Recognition of a Pcc1-like subunit by a nanobody

A helical surface that sets hydrophobic side chains beside carboxylates poses a double problem: a partner must cover the former without depriving the latter of hydrogen bonds. The Pcc1-like subunit of the KEOPS complex from Desulfurococcus mucosus presented such a site to a nanobody. All structures and binding effects described here were computed, not measured.

Target sequence: MTATCSHVRVAGGQRYIEALYASLHPDNMEPARGMRISESLVKGVYEVEVCVENGLRDSLKTVRSTVDEILGLITMLEAVVDALGA

Starting nanobody: QVQLVESGGGLVQAGGSLRLSCTASGRTSSILNMAWFRQAPGKEREFLATVFFGSGRTYYMDSVKGRFTISRDKGKNTVYLQMDSLKPEDTAVYYCTAVSREDYSRLYWGQGTQVTVSS

Residues are numbered sequentially along each chain, not by an antibody scheme. In the starting model, binder framework residues Phe37 and Phe47 covered the target's hydrophobic patch around Met76 and Val80, while the binding loops, CDR1 to CDR3, met the target helix from Asp68 to Met76. Each variant carried substitutions in the template, the best nanobody up to that point, and these were kept only when they improved on it.

1. Glutamine in place of Asn33 was combined with leucine in place of Tyr104. The asparagine had hydrogen-bonded to the backbone of target Gly72, while the tyrosine had bonded to target Asp68 and Thr75 and lain against Leu71. Predicted affinity was lower. No reliable binding geometry emerged, although leucine's inability to replace the tyrosine hydroxyl offered a possible reason.

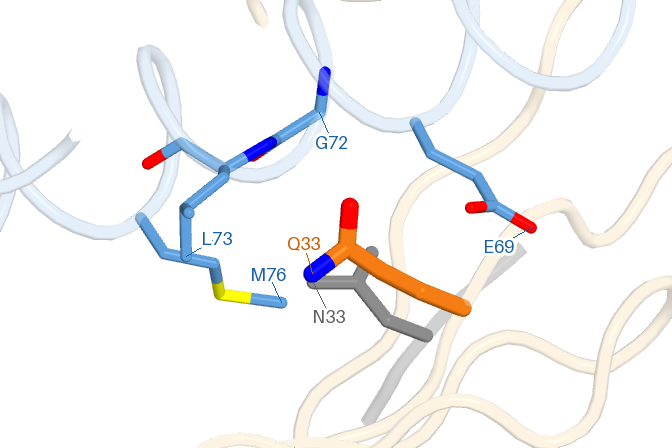
Glutamine (orange) in place of Asn33 (gray), with target Glu69, Gly72, Leu73 and Met76 (blue). Dashes in these pictures mark polar contacts in a single prediction; only those that persist from model to model count as bonds in the text.

2. This variant had lysine in place of Arg101, which had grazed target Asp68, and arginine in place of Tyr104, which had hydrogen-bonded to it. The calculation disfavored the pair and left its placement uncertain. A positive charge near the carboxylate may have been poor compensation for an aromatic ring against target Leu71.

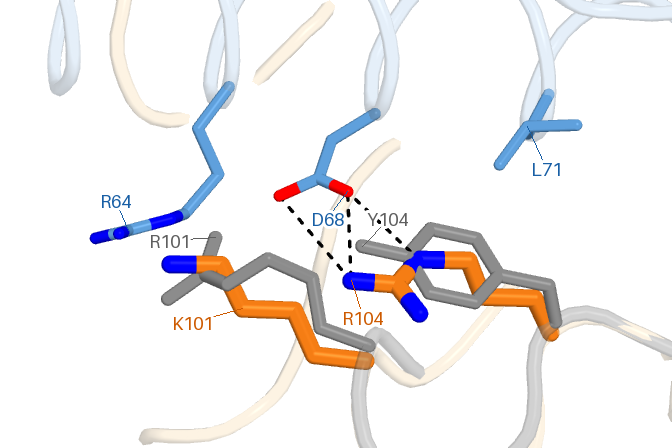
Arginine in place of Tyr104 and lysine in place of Arg101, with target Arg64, Asp68 and Leu71.

3. Glycine in place of Ser55 and alanine in place of Arg57 altered the CDR2 residues that gave target Glu69 a hydrogen bond and a salt bridge. The variant was less likely to bind, by the model. Its contacts were unresolved, but neither replacement had a side chain able to engage a carboxylate.

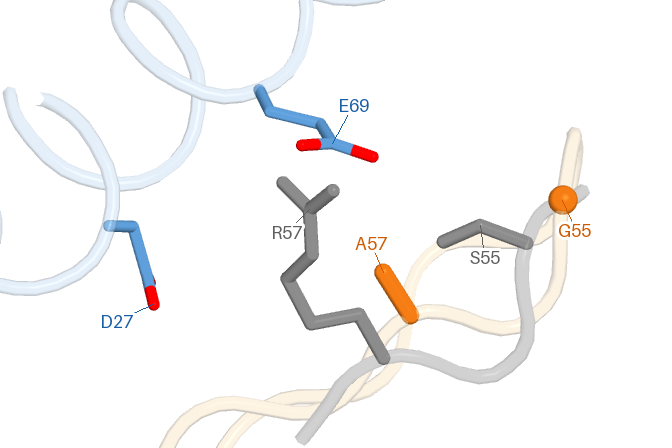
Alanine in place of Arg57 and glycine in place of Ser55, with target Asp27 and Glu69.

4. Tyrosine in place of Phe52, which had rested on target Glu69, accompanied glutamate in place of Ser105, which had brushed target Thr75. The substitutions were expected to reduce affinity. Without a dependable structure, either the new hydroxyl or the extra negative charge near an acidic surface could have been responsible.

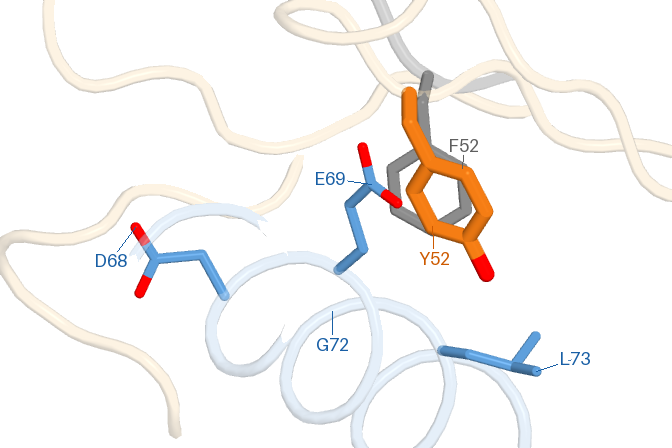
Tyrosine in place of Phe52, with target Asp68, Glu69, Gly72 and Leu73.

5. CDR1 received threonine in place of Asn33, the partner of target Gly72, and leucine in place of Ala35, which had touched target Met76. Predicted affinity was much lower, and the complex was poorly defined. Leucine may have crowded the methionine, and threonine may have fallen short of the target backbone.

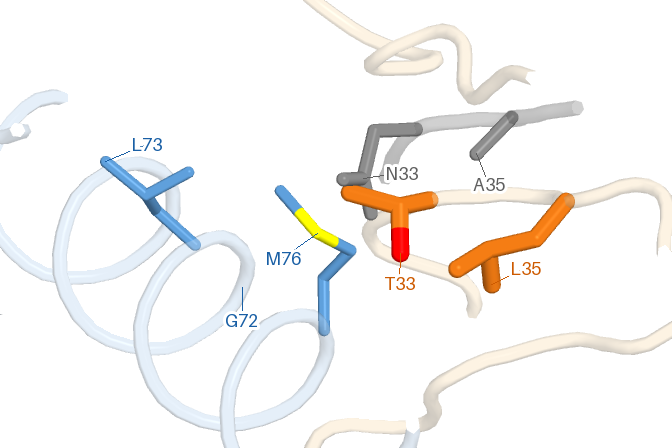
Threonine in place of Asn33 and leucine in place of Ala35, with target Gly72, Leu73 and Met76.

6. Methionine in place of Thr50, at the fringe of target Leu73 and Met76, came with alanine in place of Ser55, a donor to target Glu69. This combination was disfavored by the calculation. No trustworthy pose showed whether methionine added packing, and losing the serine hydroxyl was a plausible cost.

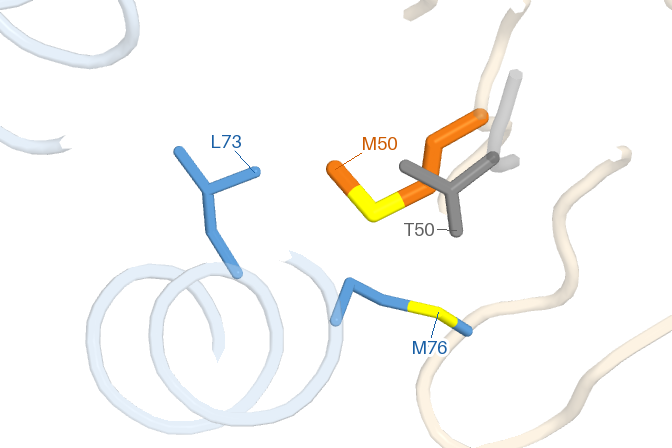
Methionine in place of Thr50, with target Leu73 and Met76.

7. Glutamine in place of Val99 and arginine in place of Leu107 changed CDR3 side chains that had both lain against target Thr75 and Met76. By the model, binding became less likely, with no settled orientation. Long polar groups presumably suited this largely nonpolar surface less well.

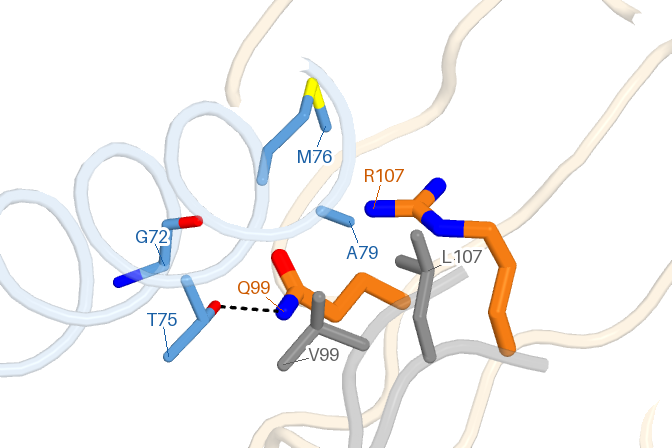
Glutamine in place of Val99 and arginine in place of Leu107, with target Thr75, Met76 and Ala79.

8. Aspartate in place of Asn33, which had bonded to target Gly72, was paired with glycine in place of Arg101, a marginal neighbor of target Asp68. Predicted affinity fell. The geometry remained uncertain, but ionized aspartate cannot donate a hydrogen bond to a backbone carbonyl, and both substitutions made the binder more negative near target carboxylates.

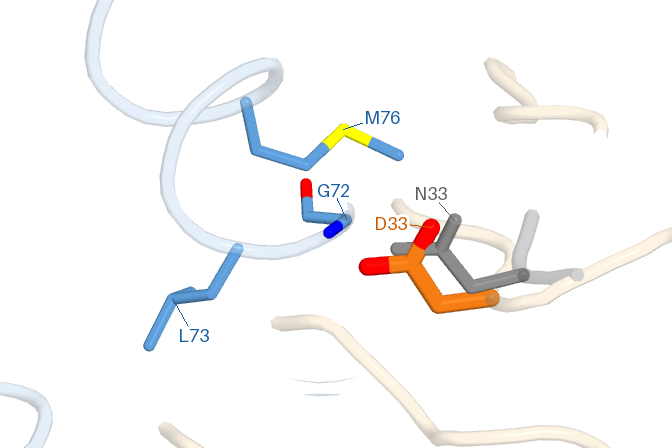
Aspartate in place of Asn33, with target Gly72, Leu73 and Met76.

9. Glutamine in place of Leu32 and lysine in place of Phe52 replaced side chains resting on target Asp68 and Glu69, respectively. The calculation strongly disfavored the variant and could not place it reliably. Loss of nonpolar packing at position 52 may have outweighed any attraction between lysine and the acids.

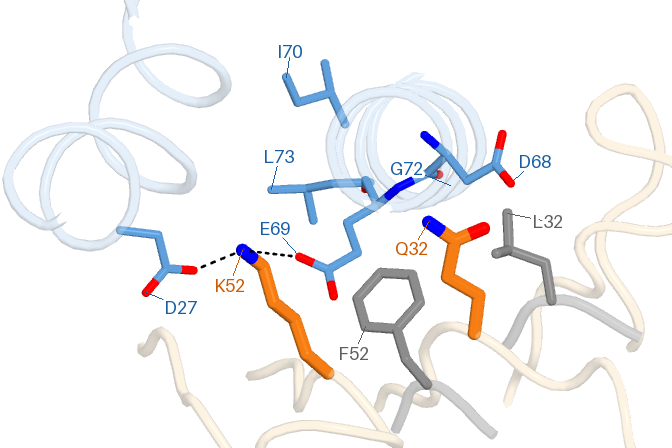
Glutamine in place of Leu32 and lysine in place of Phe52, with target Asp27, Asp68, Glu69 and Leu73.

10. Leucine in place of Tyr59, which had contacted target Asp27 and Leu73, was joined by glycine in place of Tyr104, which had covered target Asp68 and Leu71. Reduced affinity was expected. New contacts could not be assigned, but glycine removed an entire interfacial side chain and probably loosened CDR3.

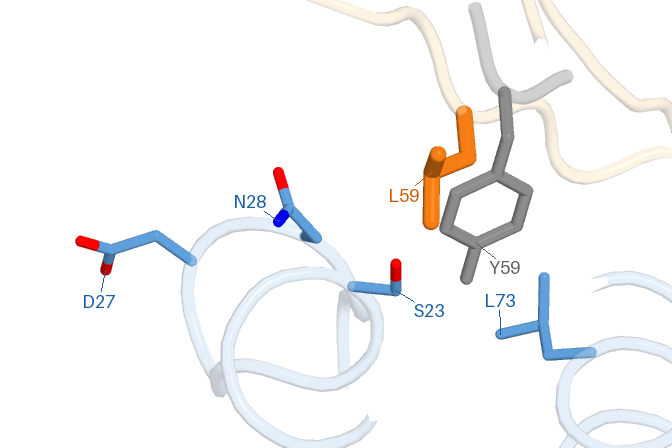
Leucine in place of Tyr59, with target Ser23, Asp27, Asn28 and Leu73.

11. Glutamine in place of Asn33, the partner of target Gly72, was now combined with tyrosine in place of Glu102, which had no persistent target contact. Predicted affinity was lower. The model gave no clear arrangement, so the loss could not be traced to either substitution.

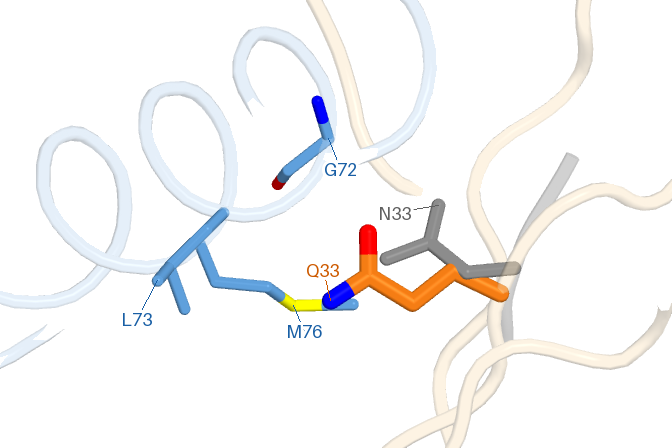
Glutamine in place of Asn33, with target Gly72, Leu73 and Met76.

12. Leucine in place of Phe52 and arginine in place of Tyr59 exchanged the rings that had met target Glu69, Asp27 and Leu73. Predicted affinity was about unchanged, and the template was retained. Leucine lay against target Glu69 and Leu73, while arginine formed a salt bridge with target Asp27 and bonded to the Ser23 backbone. Binder Thr50 also reached target Met76, but lost packing by binder Asn33, Ala35 and Phe37 may have offset these gains.

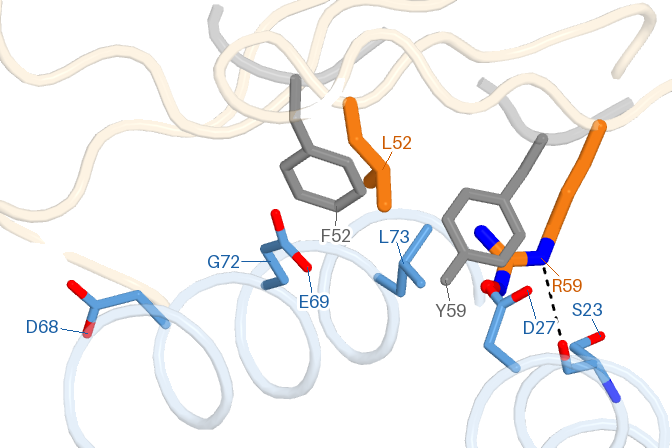
Arginine in place of Tyr59 and leucine in place of Phe52, with target Ser23, Asp27, Glu69 and Leu73.

13. Threonine in place of Met34 and methionine in place of Thr97 altered residues that had only skimmed target Met76. The model judged the variant less likely to bind and offered no firm pose. Such slight contacts did not explain the result, though position 34 usually faces a nanobody's core and may have supported the loop.

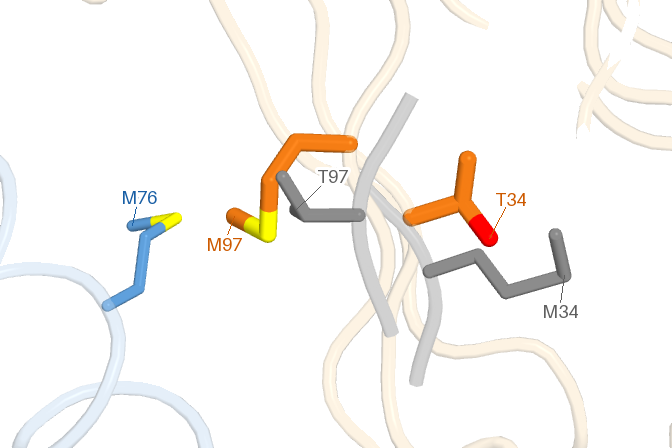
Methionine in place of Thr97 and threonine in place of Met34, with target Met76.

14. Asparagine in place of Leu32, which had leaned on target Asp68, accompanied serine in place of Glu102, which had no lasting contact. The calculation favored this variant, and it became the template. Asn32 kept the packing and added a hydrogen bond to the backbone of target Asp68, while binder Tyr104 gained contact with target Gly72. The new bond was a likely contributor, although Ser102, still without a steady partner, could have acted indirectly.

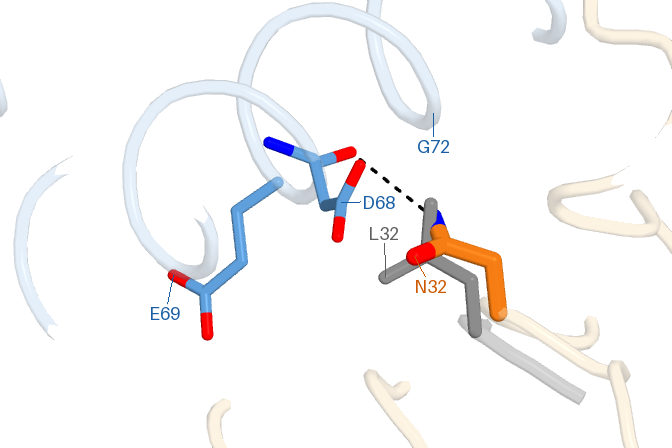
Asparagine in place of Leu32, with target Asp68, Glu69 and Gly72.

15. Threonine in place of Phe52 was paired with histidine in place of Arg57. In the new template, the phenylalanine lay on target Glu69 and the arginine formed salt bridges with target Asp27 and Glu69. Predicted affinity was far lower. No convincing complex resulted, but a short polar side chain and a mostly neutral histidine probably preserved neither the packing nor the ion pairs.

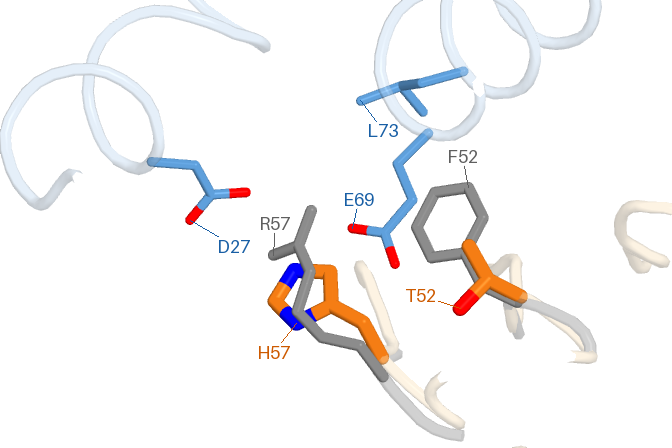
Histidine in place of Arg57 and threonine in place of Phe52, laid onto the template's pose, with target Asp27, Glu69 and Leu73.

16. Aspartate in place of Tyr59 came with tyrosine in place of Leu107. Tyr59 had bonded to the backbone of target Ser23 and touched Leu73, and Leu107 had covered target Thr75 and Met76. The pair was expected to reduce affinity greatly. Tyr107 spread across target Thr75, Glu78 and Ala79 and bonded to Asp82, but Asp59 scarcely reached target Leu73. Binder Arg45 and Thr97 gained packing, while Asn32, Asn33 and Phe47 lost some. Peripheral gains apparently could not repay central losses, and Asp59 may have been repelled by target Asp27.

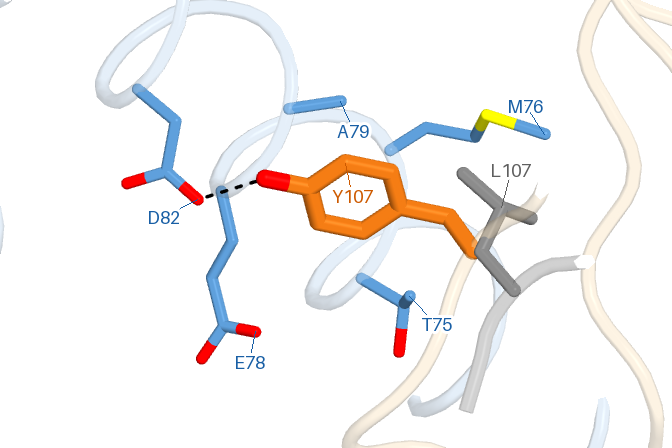
Tyrosine in place of Leu107, with target Thr75, Met76, Glu78, Ala79 and Asp82.

17. Glutamine in place of Asn33, still bonded to target Gly72, was combined with threonine in place of Ser100, which had no stable target contact. Predicted affinity was much higher, and both substitutions entered the template. Gln33 bonded to the backbone of target Glu69 and lay across Gly72 and Met76, while Thr100 found no steady partner. Binder Phe52 reached target Met29, and binder Tyr59 engaged target Asn28 and the His25 backbone. The salt bridge to target Asp27 was lost, as was some packing on target Asp68 and Ser23. Because glutamine had also appeared in disfavored variants 1 and 11, any benefit from its longer reach seemed to depend on the surrounding loop residues.

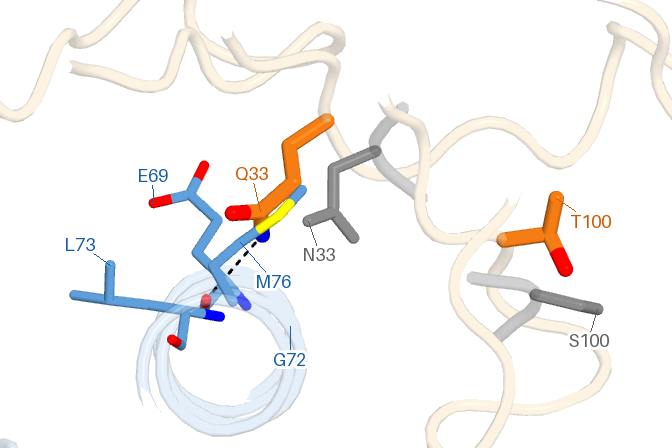
Glutamine in place of Asn33 and threonine in place of Ser100, with target Glu69, Gly72, Leu73 and Met76.

18. Isoleucine in place of Thr97, at the edge of target Met76, accompanied arginine in place of Tyr104, which had engaged target Asp68, Leu71, Gly72 and Thr75. The variant was far less likely to bind, by the model, and its contacts were undetermined. As in variant 2, removal of the tyrosine was a probable cause, though it was never tested alone.

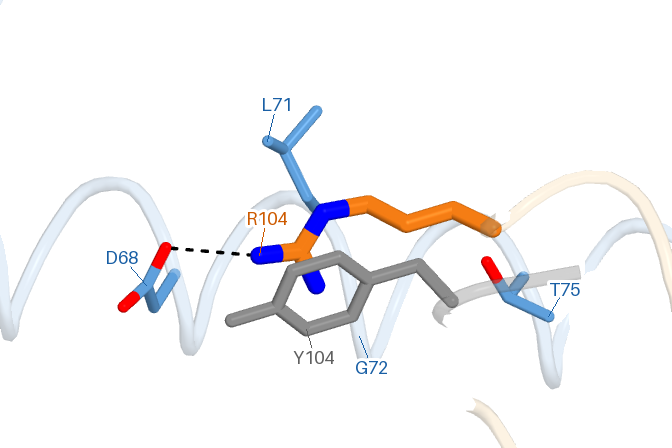
Arginine in place of Tyr104, with target Asp68, Leu71, Gly72 and Thr75.

Variant 17 was the best design overall, carrying Asn32, Gln33, Thr100 and Ser102. The calculation strongly favored it over the starting nanobody, although its interface was predicted with only moderate confidence.

Final nanobody: QVQLVESGGGLVQAGGSLRLSCTASGRTSSINQMAWFRQAPGKEREFLATVFFGSGRTYYMDSVKGRFTISRDKGKNTVYLQMDSLKPEDTAVYYCTAVTRSDYSRLYWGQGTQVTVSS

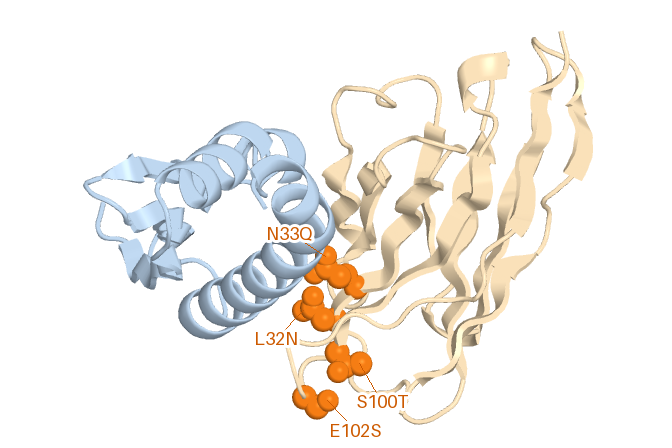
The whole final complex, with the target pale blue, the binder pale orange and side chains differing from the start as orange spheres.

For this target, the predictions favored a nonpolar center, with binder Phe37, Phe47, Val99, Leu107 and a small Ala35 gathered around target Met76. Along the neighboring helix they favored neutral amides at binder positions 32 and 33, able to reach the target backbone, and Tyr104 against target Asp68 and Leu71. Target Glu69 was best served by a hydrophobic residue at binder position 52, together with Ser55 and Arg57. Near target Ser23, binder position 59 suited a large hydrogen-bond donor such as tyrosine, or perhaps arginine.

Variants were disfavored when they removed Tyr104 or Arg57, enlarged Ala35, put polar groups at 52, 99 or 107, or introduced acids at 33, 59 or 105. Since all substitutions came in pairs, these preferences remained inferences about combinations of residues.